# Fitting a Helical Minibinder to a MADF Domain

How do you cover a greasy patch that has charges all around it? Our site, on a MADF domain-containing protein from Acanthoscelides obtectus, mixes tryptophans and isoleucines with acidic and basic side chains. A binder has to displace water from the first kind without leaving the second buried and unpaired.

Here is the target: MNHLKIDTELLISAIESKNCIWDIACDEYKNRDIKNAAFLEVAAVVVHEFDRLSEKEKHETVLLIQKRWKTARDAYVRDRAKL

And here is our starting binder, 92 residues in three helices: MFRRFVEQLREILRELREEEERAGRGSRRASVRRLRAIRRRFFRVARGVLRARDEAGNNITPEDMEELDEVDELMDAILEEYAVVSRRIRRQ

Structure prediction before any mutation:
Amino acid sequence: MNHLKIDTELLISAIESKNCIWDIACDEYKNRDIKNAAFLEVAAVVVHEFDRLSEKEKHETVLLIQKRWKTARDAYVRDRAKL
Amino acid sequence: MFRRFVEQLREILRELREEEERAGRGSRRASVRRLRAIRRRFFRVARGVLRARDEAGNNITPEDMEELDEVDELMDAILEEYAVVSRRIRRQ
């Protein structure tokens, strides 16, 4: 899964369409279950044949997408810099 | 490598603070239009940051890390301010 190529333009467009992921004024933003479901929908859009992945692979892929969104704002680089 | 994104995000945050000051004064439709434009610019910058990160790969310098830290802080501040402005416009 760590070799998965994700189209940046498609990823950001999918996230923008899911207000609960980024819109703090939205009530759904506070709901972890709604946000997790939104990230599953993003994964289905941006990951080729996502529905054919095992449940473990789907979980790991969703975590990568969540990290990619947060890492776009620097999280991945910070983790490496801590060393 | 990421300084241009820092500068664009600072401009976005400044514009949001100006919108907060304008909220409740003047046209609500104009405020909504400007807020939507600010949102589009924010996500355009986010795409640019991700693309630049992808192009850099593992060749990120310490200076780049500092700039990315500021990008992260600015993006968080923008989303918080966007919510403040959005709520004020909706409750008019």
């Amino acid at each position: 899964m760590n070799h998965l190529k994700i189209d940046t333009e498609l990823l950001i467009s999918a996230i923008e369409s899911k207000n609960c992921i980024w819109d703090i004024a939205c009530d759904e933003y506070k709901n972890r279950d709604i946000k997790n479901a939104a990230f599953l929908e993003v994964a289905a859009v941006v990951v080729h044949e996502f529905d054919r992945l095992s449940e473990k692979e789907k979980h790991e892929t969703v975590l990568l997408i969540q990290k990619r969104w947060k890492t776009a704002r620097d999280a991945y680089v910070r983790d490496r810099a801590k060393l | 490598m990421f300084r241009r994104f820092v500068e664009q995000l600072r401009e976005i945050l400044r514009e949001l603070r100006e919108e907060e000051e304008r909220a409740g004064r003047g046209s609500r439709r104009a405020s909504v239009r400007r807020l939507r434009a600010i949102r589009r610019r924010f996500f355009r910058v986010a795409r640019g940051v991700l693309r630049a990160r992808d192009e850099a790969g593992n060749n990120i310098t310490p200076e780049d890390m500092e700039e990315l830290d500021e990008v992260d802080e600015l993006m968080d501040a923008i989303l918080e301010e966007y919510a403040v402005v959005s709520r004020r416009i909706r409750r008019q």

Every structure and binding verdict here comes from computation, with no experiment behind it. In each round, a script makes a few swaps in the best binder so far, which we call the template.

## The Trp22 face and its charged rim

Round one changes valine 71 to isoleucine and aspartate 72 to glutamate. Against the template, predicted binding is equivalent, so the template stays. Position 71 has no steady contact either way. At 72, both acids lie against the target's Arg73 and Asp74, but the longer glutamate brings its charge close to Asp74, which may cancel any benefit of extra reach.

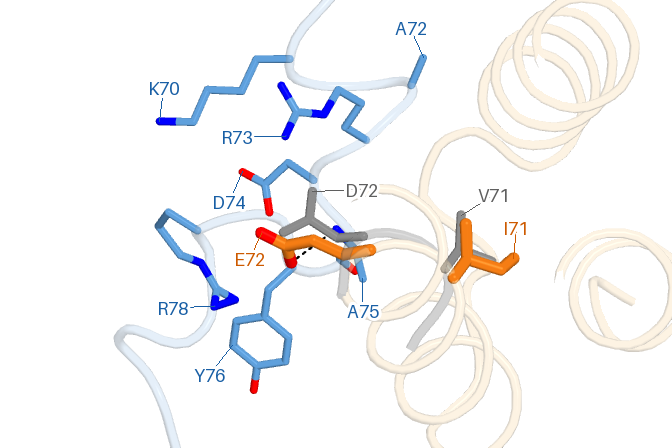
Valine 71 to isoleucine and aspartate 72 to glutamate near target Arg73 and Asp74, with old side chains gray, new ones orange and the target blue. Only one of the repeated predictions is pictured each time, with dashes for its possible hydrogen bonds; the text goes by what most predictions agree on, which may be fewer bonds.

With arginine 39 to asparagine and leucine 68 to isoleucine, modelled binding weakens sharply, and we discard the pair. No reliable bound structure emerges. In the template, Arg39 forms a salt bridge with the target's Glu16 and lies against its Trp22, while Leu68 has no steady contact. Short, neutral asparagine is the likelier culprit, though the swaps aren't separated.

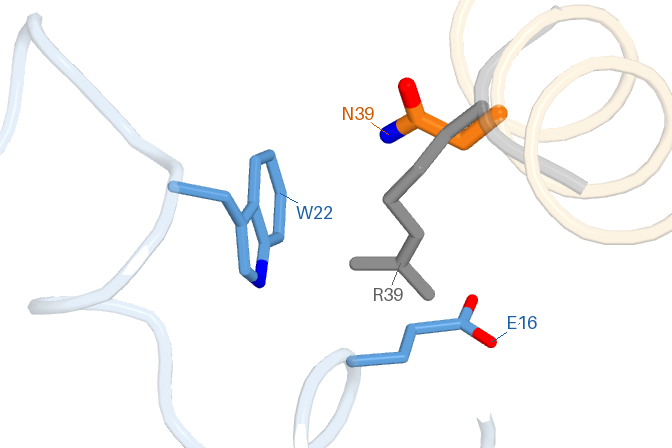
Arginine 39 to asparagine, overlaid on the template's pose, with target Glu16 and Trp22.

Next come phenylalanine 43 to isoleucine, methionine 65 to aspartate and aspartate 69 to leucine. Predicted affinity is badly compromised, and the template stands. The variant finds no convincing placement. Of these positions, only 43 steadily touches the target, settling among its Ile12, Glu16, Trp22 and Trp69. A branched isoleucine probably cannot fill that space as a flat ring does.

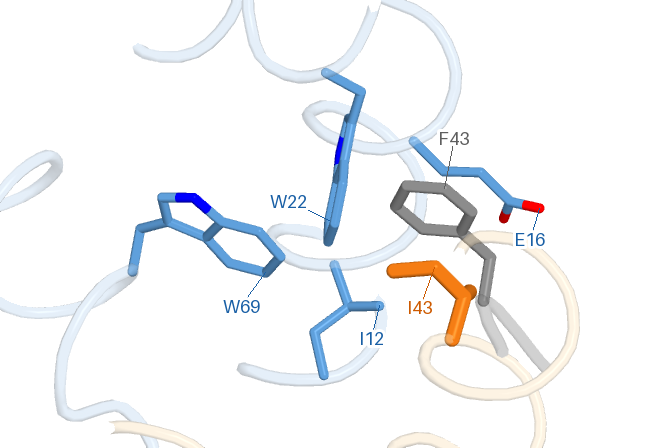
Phenylalanine 43 to isoleucine among target Ile12, Glu16, Trp22 and Trp69.

If we change glutamate 73 to aspartate and leucine 79 to alanine, binding is expected to go far down, so we keep neither. There is no dependable complex to inspect. The binder's Glu73 has no steady contact, but Leu79 rests on the target's Trp22, and alanine would plausibly leave that ring partly uncovered.

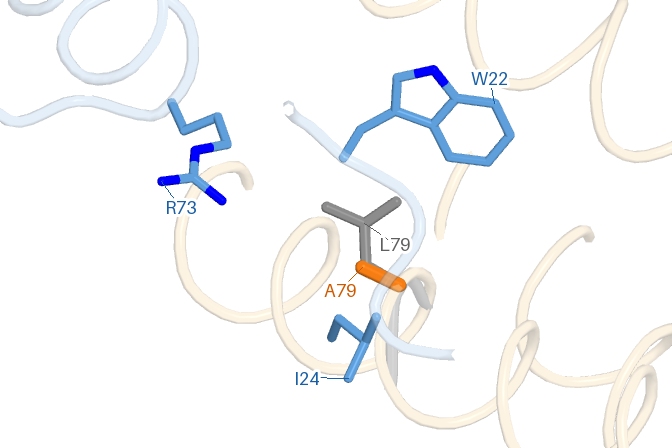
Leucine 79 to alanine, overlaid on the template's pose, near target Trp22, Ile24 and Arg73.

Leucine 79 to tyrosine, with alanine 83 to glutamate, renders the binder much less potent in the prediction, and is dropped. Its position on the target becomes uncertain. Tyrosine may be too bulky for leucine's place on the target's Trp22. Meanwhile, Ala83 sits against the target's Ile24 and Ala25, nonpolar neighbours with little to offer a carboxylate.

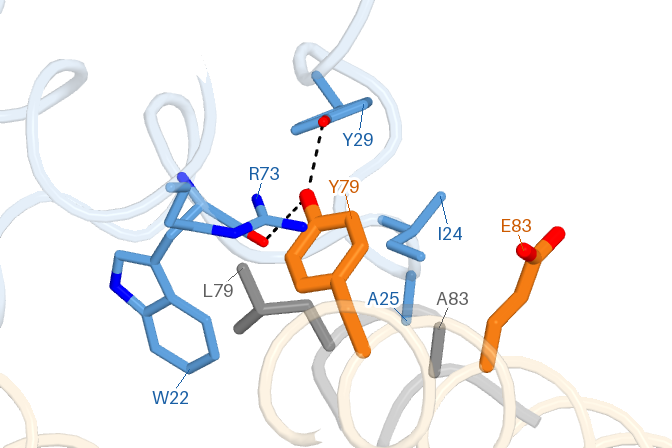
Leucine 79 to tyrosine and alanine 83 to glutamate near target Trp22, Ile24 and Ala25.

Now take phenylalanine 43 to tyrosine and aspartate 72 to leucine. This variant is predicted to bind far less tightly than the template, and we set it aside. Without a trustworthy structure, we can only infer why. Tyrosine adds a hydroxyl that needs room and a partner near the target's tryptophans, while leucine removes an acid beside its Arg73.

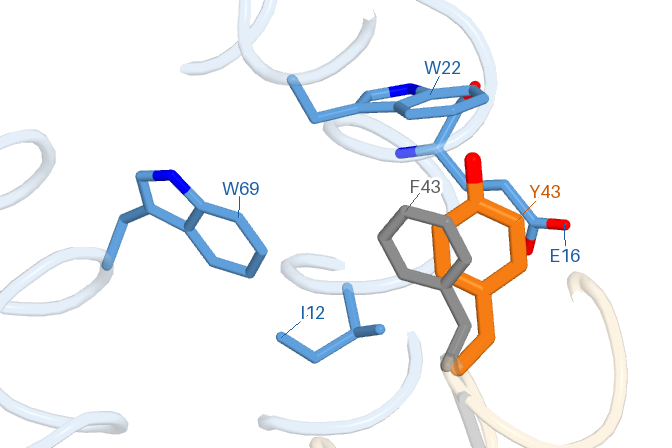
Phenylalanine 43 to tyrosine, overlaid on the template's pose, with target Ile12, Glu16, Trp22 and Trp69.

Round seven brings arginine 47 to histidine, aspartate 69 to histidine and alanine 83 to leucine. Beside the template, modelled binding is much weaker, and nothing carries forward. No clear docking arrangement appears. The binder's Asp69 has no steady contact, but its Arg47 lies over the target's Glu9 and Ile12. A rigid ring may fit poorly there, or leucine may crowd the target's Ile24 and Ala25.

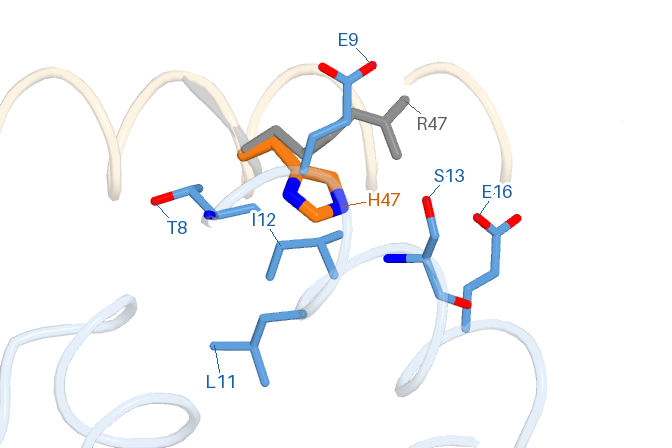
Arginine 47 to histidine, overlaid on the template's pose, near target Glu9, Ile12 and Glu16.

## The Ala25 loop and the Thr8 edge

With alanine 46 to methionine and serine 86 to threonine, predicted binding improves, and this becomes our template. Serine only grazes the target's Ala25, whereas threonine, with its extra methyl, packs against it. Met46 makes no steady contact. Elsewhere, the binder's Met75 comes onto the target's Trp69, while its Asp72 and Asp76 let go of the target's Arg73. Better nonpolar packing seems to outweigh a lost salt bridge, though neither swap can claim sole credit.

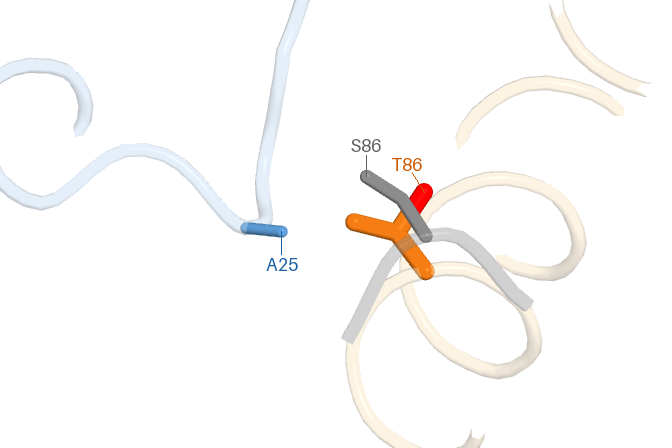
Serine 86 to threonine beside target Ala25.

For arginine 47 to alanine and arginine 51 to glutamine, computed affinity is improved, and we adopt both. In the current template, Arg47 touches the target's Ile12, hydrogen-bonds to its Ser13 and pairs with its Glu16, while Arg51 pairs with its Glu9. Afterward, Ala47 keeps just the Ile12 contact, and Gln51 hydrogen-bonds to the target's Thr8.

Notice that we have given up salt bridges. Exposed ion pairs compete with water and tie down flexible side chains, so compact replacements may simply cost less.

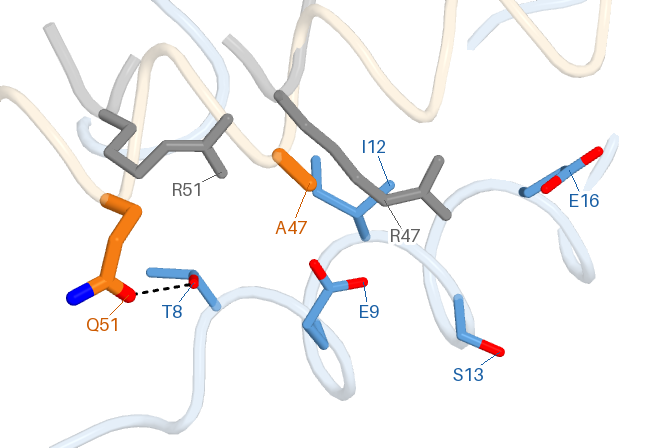
Arginine 47 to alanine and arginine 51 to glutamine near target Thr8, Glu9, Ile12, Ser13 and Glu16.

## The periphery

If we apply proline 62 to alanine, methionine 65 to aspartate and tyrosine 82 to histidine, binding is expected to stay flat, and the template is retained. Histidine takes over tyrosine's contact with the target's Trp22, suggesting that either ring serves. Position 62 stays out of contact, and Asp65 just brushes the target's Arg73. The binder's Arg90 gains a hydrogen bond to the backbone of target Ala25, while its Arg39 loses the salt bridge to Glu16, perhaps an even trade.

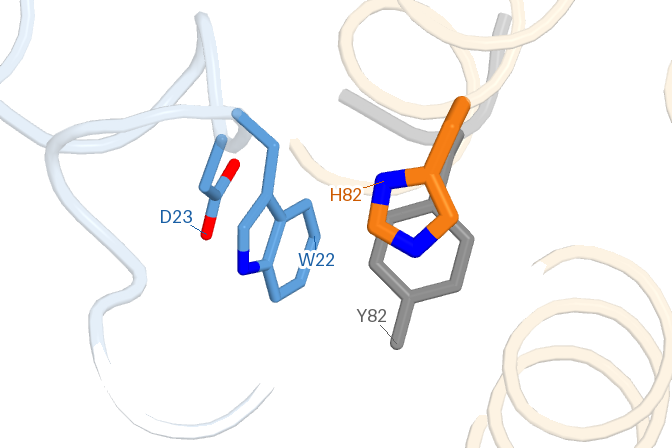
Tyrosine 82 to histidine beside target Trp22 and Asp23.

Glutamate 7 to leucine, alanine 23 to valine and methionine 65 to aspartate leave the binder neither more nor less potent in the model, so we pass them over. None of these positions holds a steady contact, before or after. The binder's Arg90 again reaches the backbone of target Ala25, with no clear payoff. Asp65 now looks tolerable, which sharpens our suspicion of isoleucine 43 in round three.

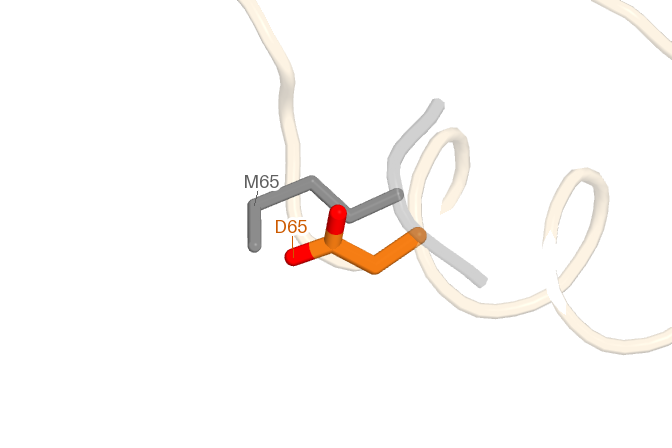
Methionine 65 to aspartate, with no target residue close enough to draw.

The variant with alanine 30 to glutamate and glutamate 81 to glutamine is predicted to bind about as tightly as the template, which stays. Neither old nor new side chains engage the target. We have effectively moved a negative charge around outside the interface, where water can presumably accommodate it.

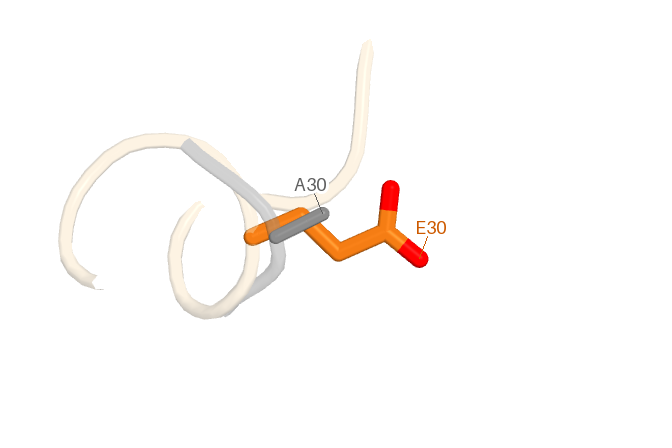
Alanine 30 to glutamate, with no target residue within drawing range.

## Around Ile24 and Ile12

Compared with the template, arginine 53 to tyrosine plus alanine 83 to methionine gives far weaker predicted binding, and is rejected. Arg53 donates a hydrogen bond to the backbone of the target's Thr71, and tyrosine makes no steady contact in its place. Met83 still touches the target's Ile24 and Ala25, but the binder's Arg87 loses both its backbone hydrogen bond to Ile24 and its packing on Ala25. Methionine may be propping the helix away from that loop.

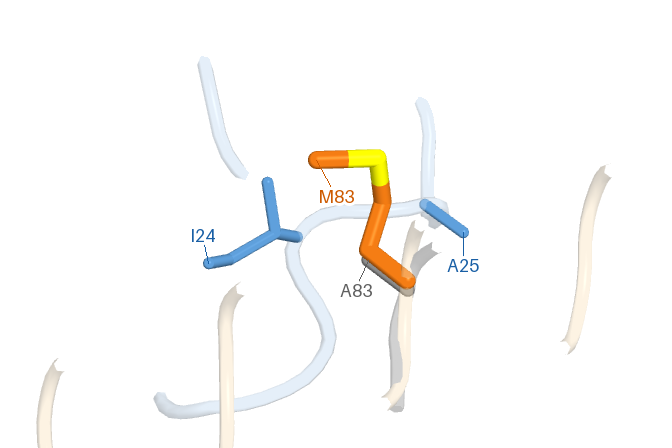
Alanine 83 to methionine against target Ile24 and Ala25.

With alanine 47 to isoleucine and aspartate 54 to tyrosine, computed binding falls steeply, and we keep the template. The model cannot settle on a complex. Ala47 sits against the target's Ile12, where a branched side chain may be harder to accommodate than alanine or flexible arginine. Tyrosine also removes Asp54's salt bridge with the target's Arg68. Either could be responsible.

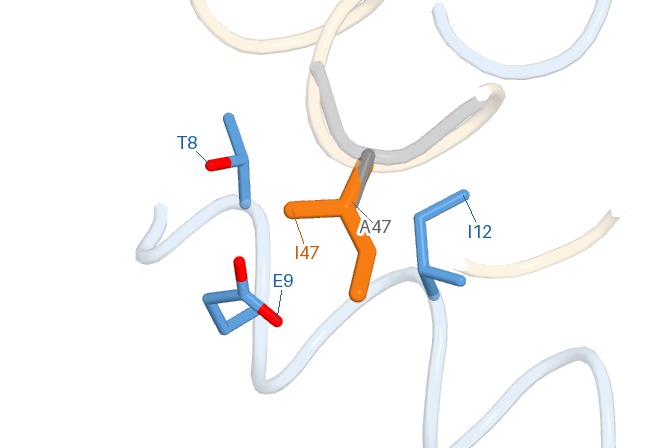
Alanine 47 to isoleucine, overlaid on the template's pose, near target Thr8, Glu9 and Ile12.

Next are arginine 39 to glutamine, phenylalanine 43 to tyrosine and leucine 50 to tyrosine. Predicted affinity is severely compromised, and all are discarded. No credible bound arrangement remains. Glutamine lacks the charge to pair with the target's Glu16, the hydroxyl at 43 returns, and a large ring replaces a leucine fitted against the target's Thr8 and Ile12. We cannot apportion the damage.

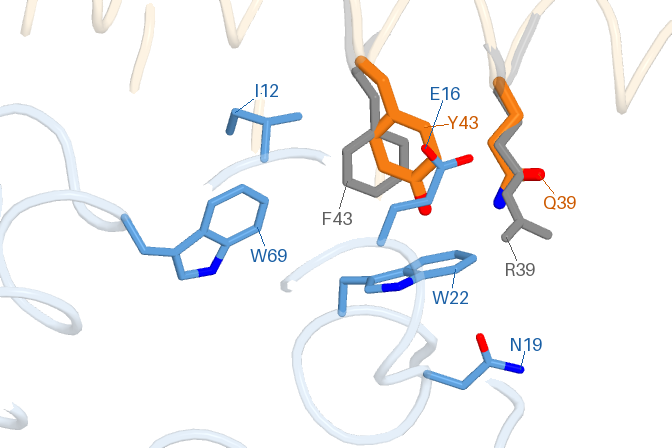
Arginine 39 to glutamine and phenylalanine 43 to tyrosine, overlaid on the template's pose, near target Glu16, Trp22 and Trp69.

If we introduce arginine 39 to tyrosine, glutamate 80 to proline and alanine 83 to valine, binding is expected to drop a long way, so the template holds. Again the placement is unreliable. Tyrosine gives up the ion pair with the target's Glu16, and valine adds bulk against its Ile24 and Ala25. Proline, replacing a glutamate that touches Ile24, cannot donate a backbone hydrogen bond and may kink the third helix.

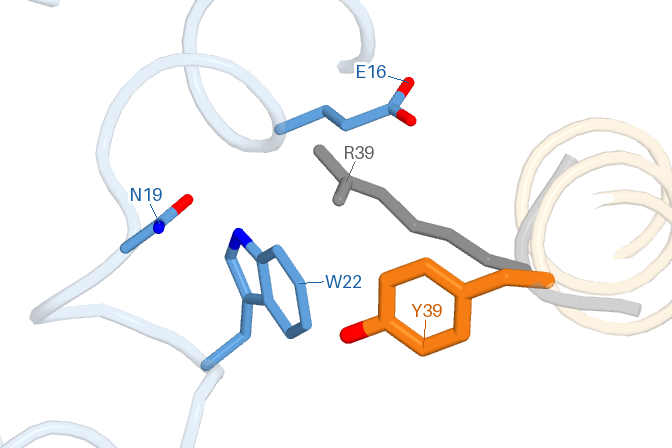
Arginine 39 to tyrosine, overlaid on the template's pose, near target Glu16, Asn19 and Trp22.

## The Thr71 flank and the supporting helices

Aspartate 72 to glutamate, glutamate 73 to aspartate and alanine 83 to methionine render the binder less potent in the prediction, and we leave them behind. Either acid at 72 touches the target's Thr71, and neither at 73 holds a contact. Met83 stays against the target's Ile24 and Ala25, but once more the binder's Arg87 loses its hydrogen bond to the Ile24 backbone. That repetition points toward the methionine.

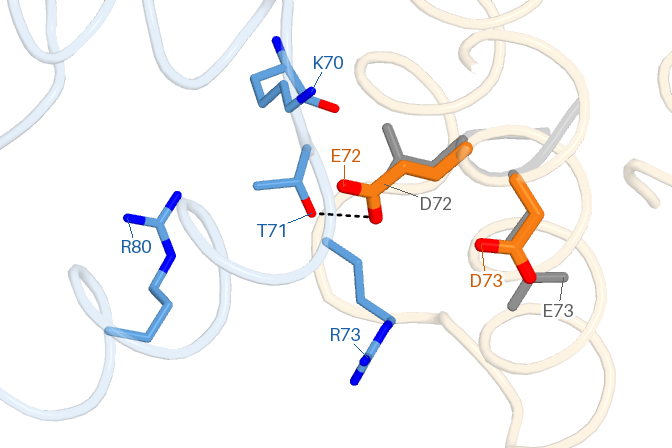
Aspartate 72 to glutamate and glutamate 73 to aspartate near target Lys70, Thr71 and Arg73.

Now consider glutamate 19 to leucine, alanine 23 to valine and arginine 88 to alanine. This variant is predicted to bind more tightly than the template, and replaces it. None of these positions steadily touches the target, before or after. The binder's Arg90 gains its hydrogen bond to the backbone of target Ala25, but we have seen that without any improvement. The contacts don't explain this result.

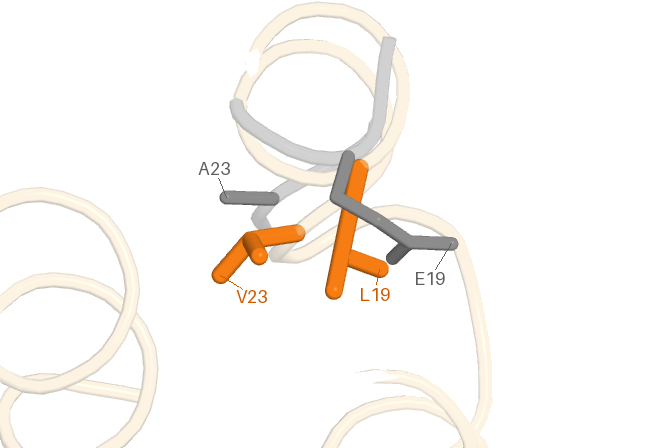
Glutamate 19 to leucine and alanine 23 to valine, with no target residue near enough to show.

Round nineteen combines leucine 50 to lysine, methionine 65 to alanine and methionine 75 to leucine. Against the template, modelled binding is far weaker, and we keep none of them. No well-defined complex forms. Leu50 nestles among the target's Thr8, Ile12, Arg68 and Thr71, so lysine would put a positive charge beside both a greasy surface and an arginine. Leucine at 75 may also miss methionine's contact with the target's Trp69. The binder's Met65 has no steady contact to lose.

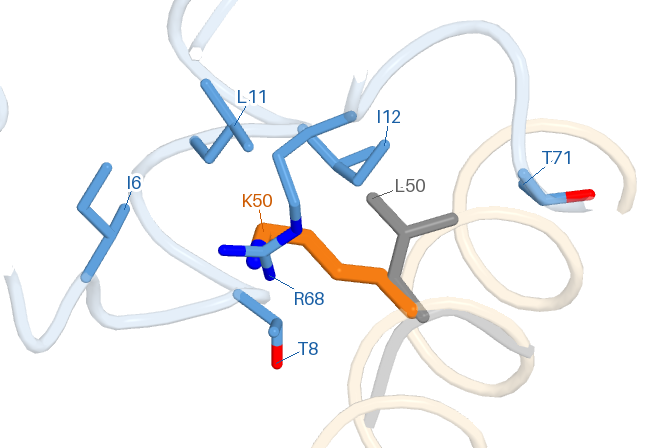
Leucine 50 to lysine, overlaid on the template's pose, among target Thr8, Ile12, Arg68 and Thr71.

## What this surface asks for

The best design overall carries the swaps from rounds eight, nine and eighteen. It is predicted to bind far better than our starting point, with a confidently modelled interface.

Here is its sequence: MFRRFVEQLREILRELRELEERVGRGSRRASVRRLRAIRRRFFRVMAGVLQARDEAGNNITPEDMEELDEVDELMDAILEEYAVVTRAIRRQ

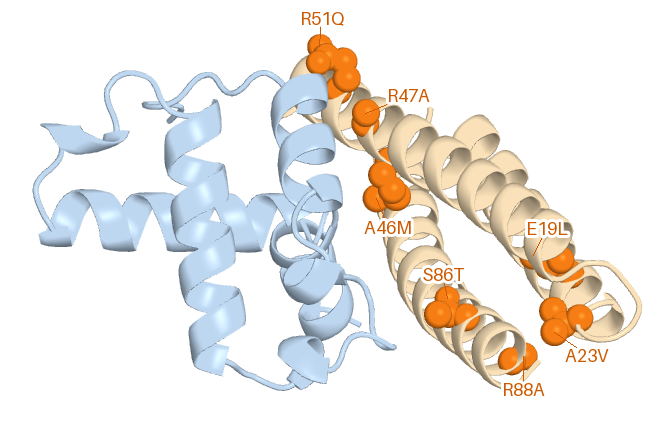
The final complex, with the target pale blue, the binder pale orange and side chains that differ from the start as orange spheres.

Remember that swaps always come in groups, so these lessons are inferences. The predictions favor a closely fitted nonpolar core on the binder's second and third helices: Phe43 among the target's Ile12, Trp22 and Trp69, Leu50 against its Thr8 and Ile12, Met75 on its Trp69, and Leu79 on its Trp22. At binder position 82, either tyrosine or histidine suits Trp22.

They favor small side chains at the close approaches, with the binder's Ala47 against target Ile12, and its Ala83 and Thr86 against the loop bearing Ile24 and Ala25. Around that core, they favor selected polar contacts: binder Arg39 to target Glu16, Asp54 to Arg68, Gln51 to Thr8, and Arg87 to the Ile24 backbone.

What should we avoid? The predictions argue against enlarging binder position 83, putting a ring or branch at 47, introducing proline at 80, or replacing Arg39, Phe43, Leu50 or Leu79 with the alternatives we have seen. And they favor fit over collecting salt bridges, since two of the steps that improve predicted binding give some up.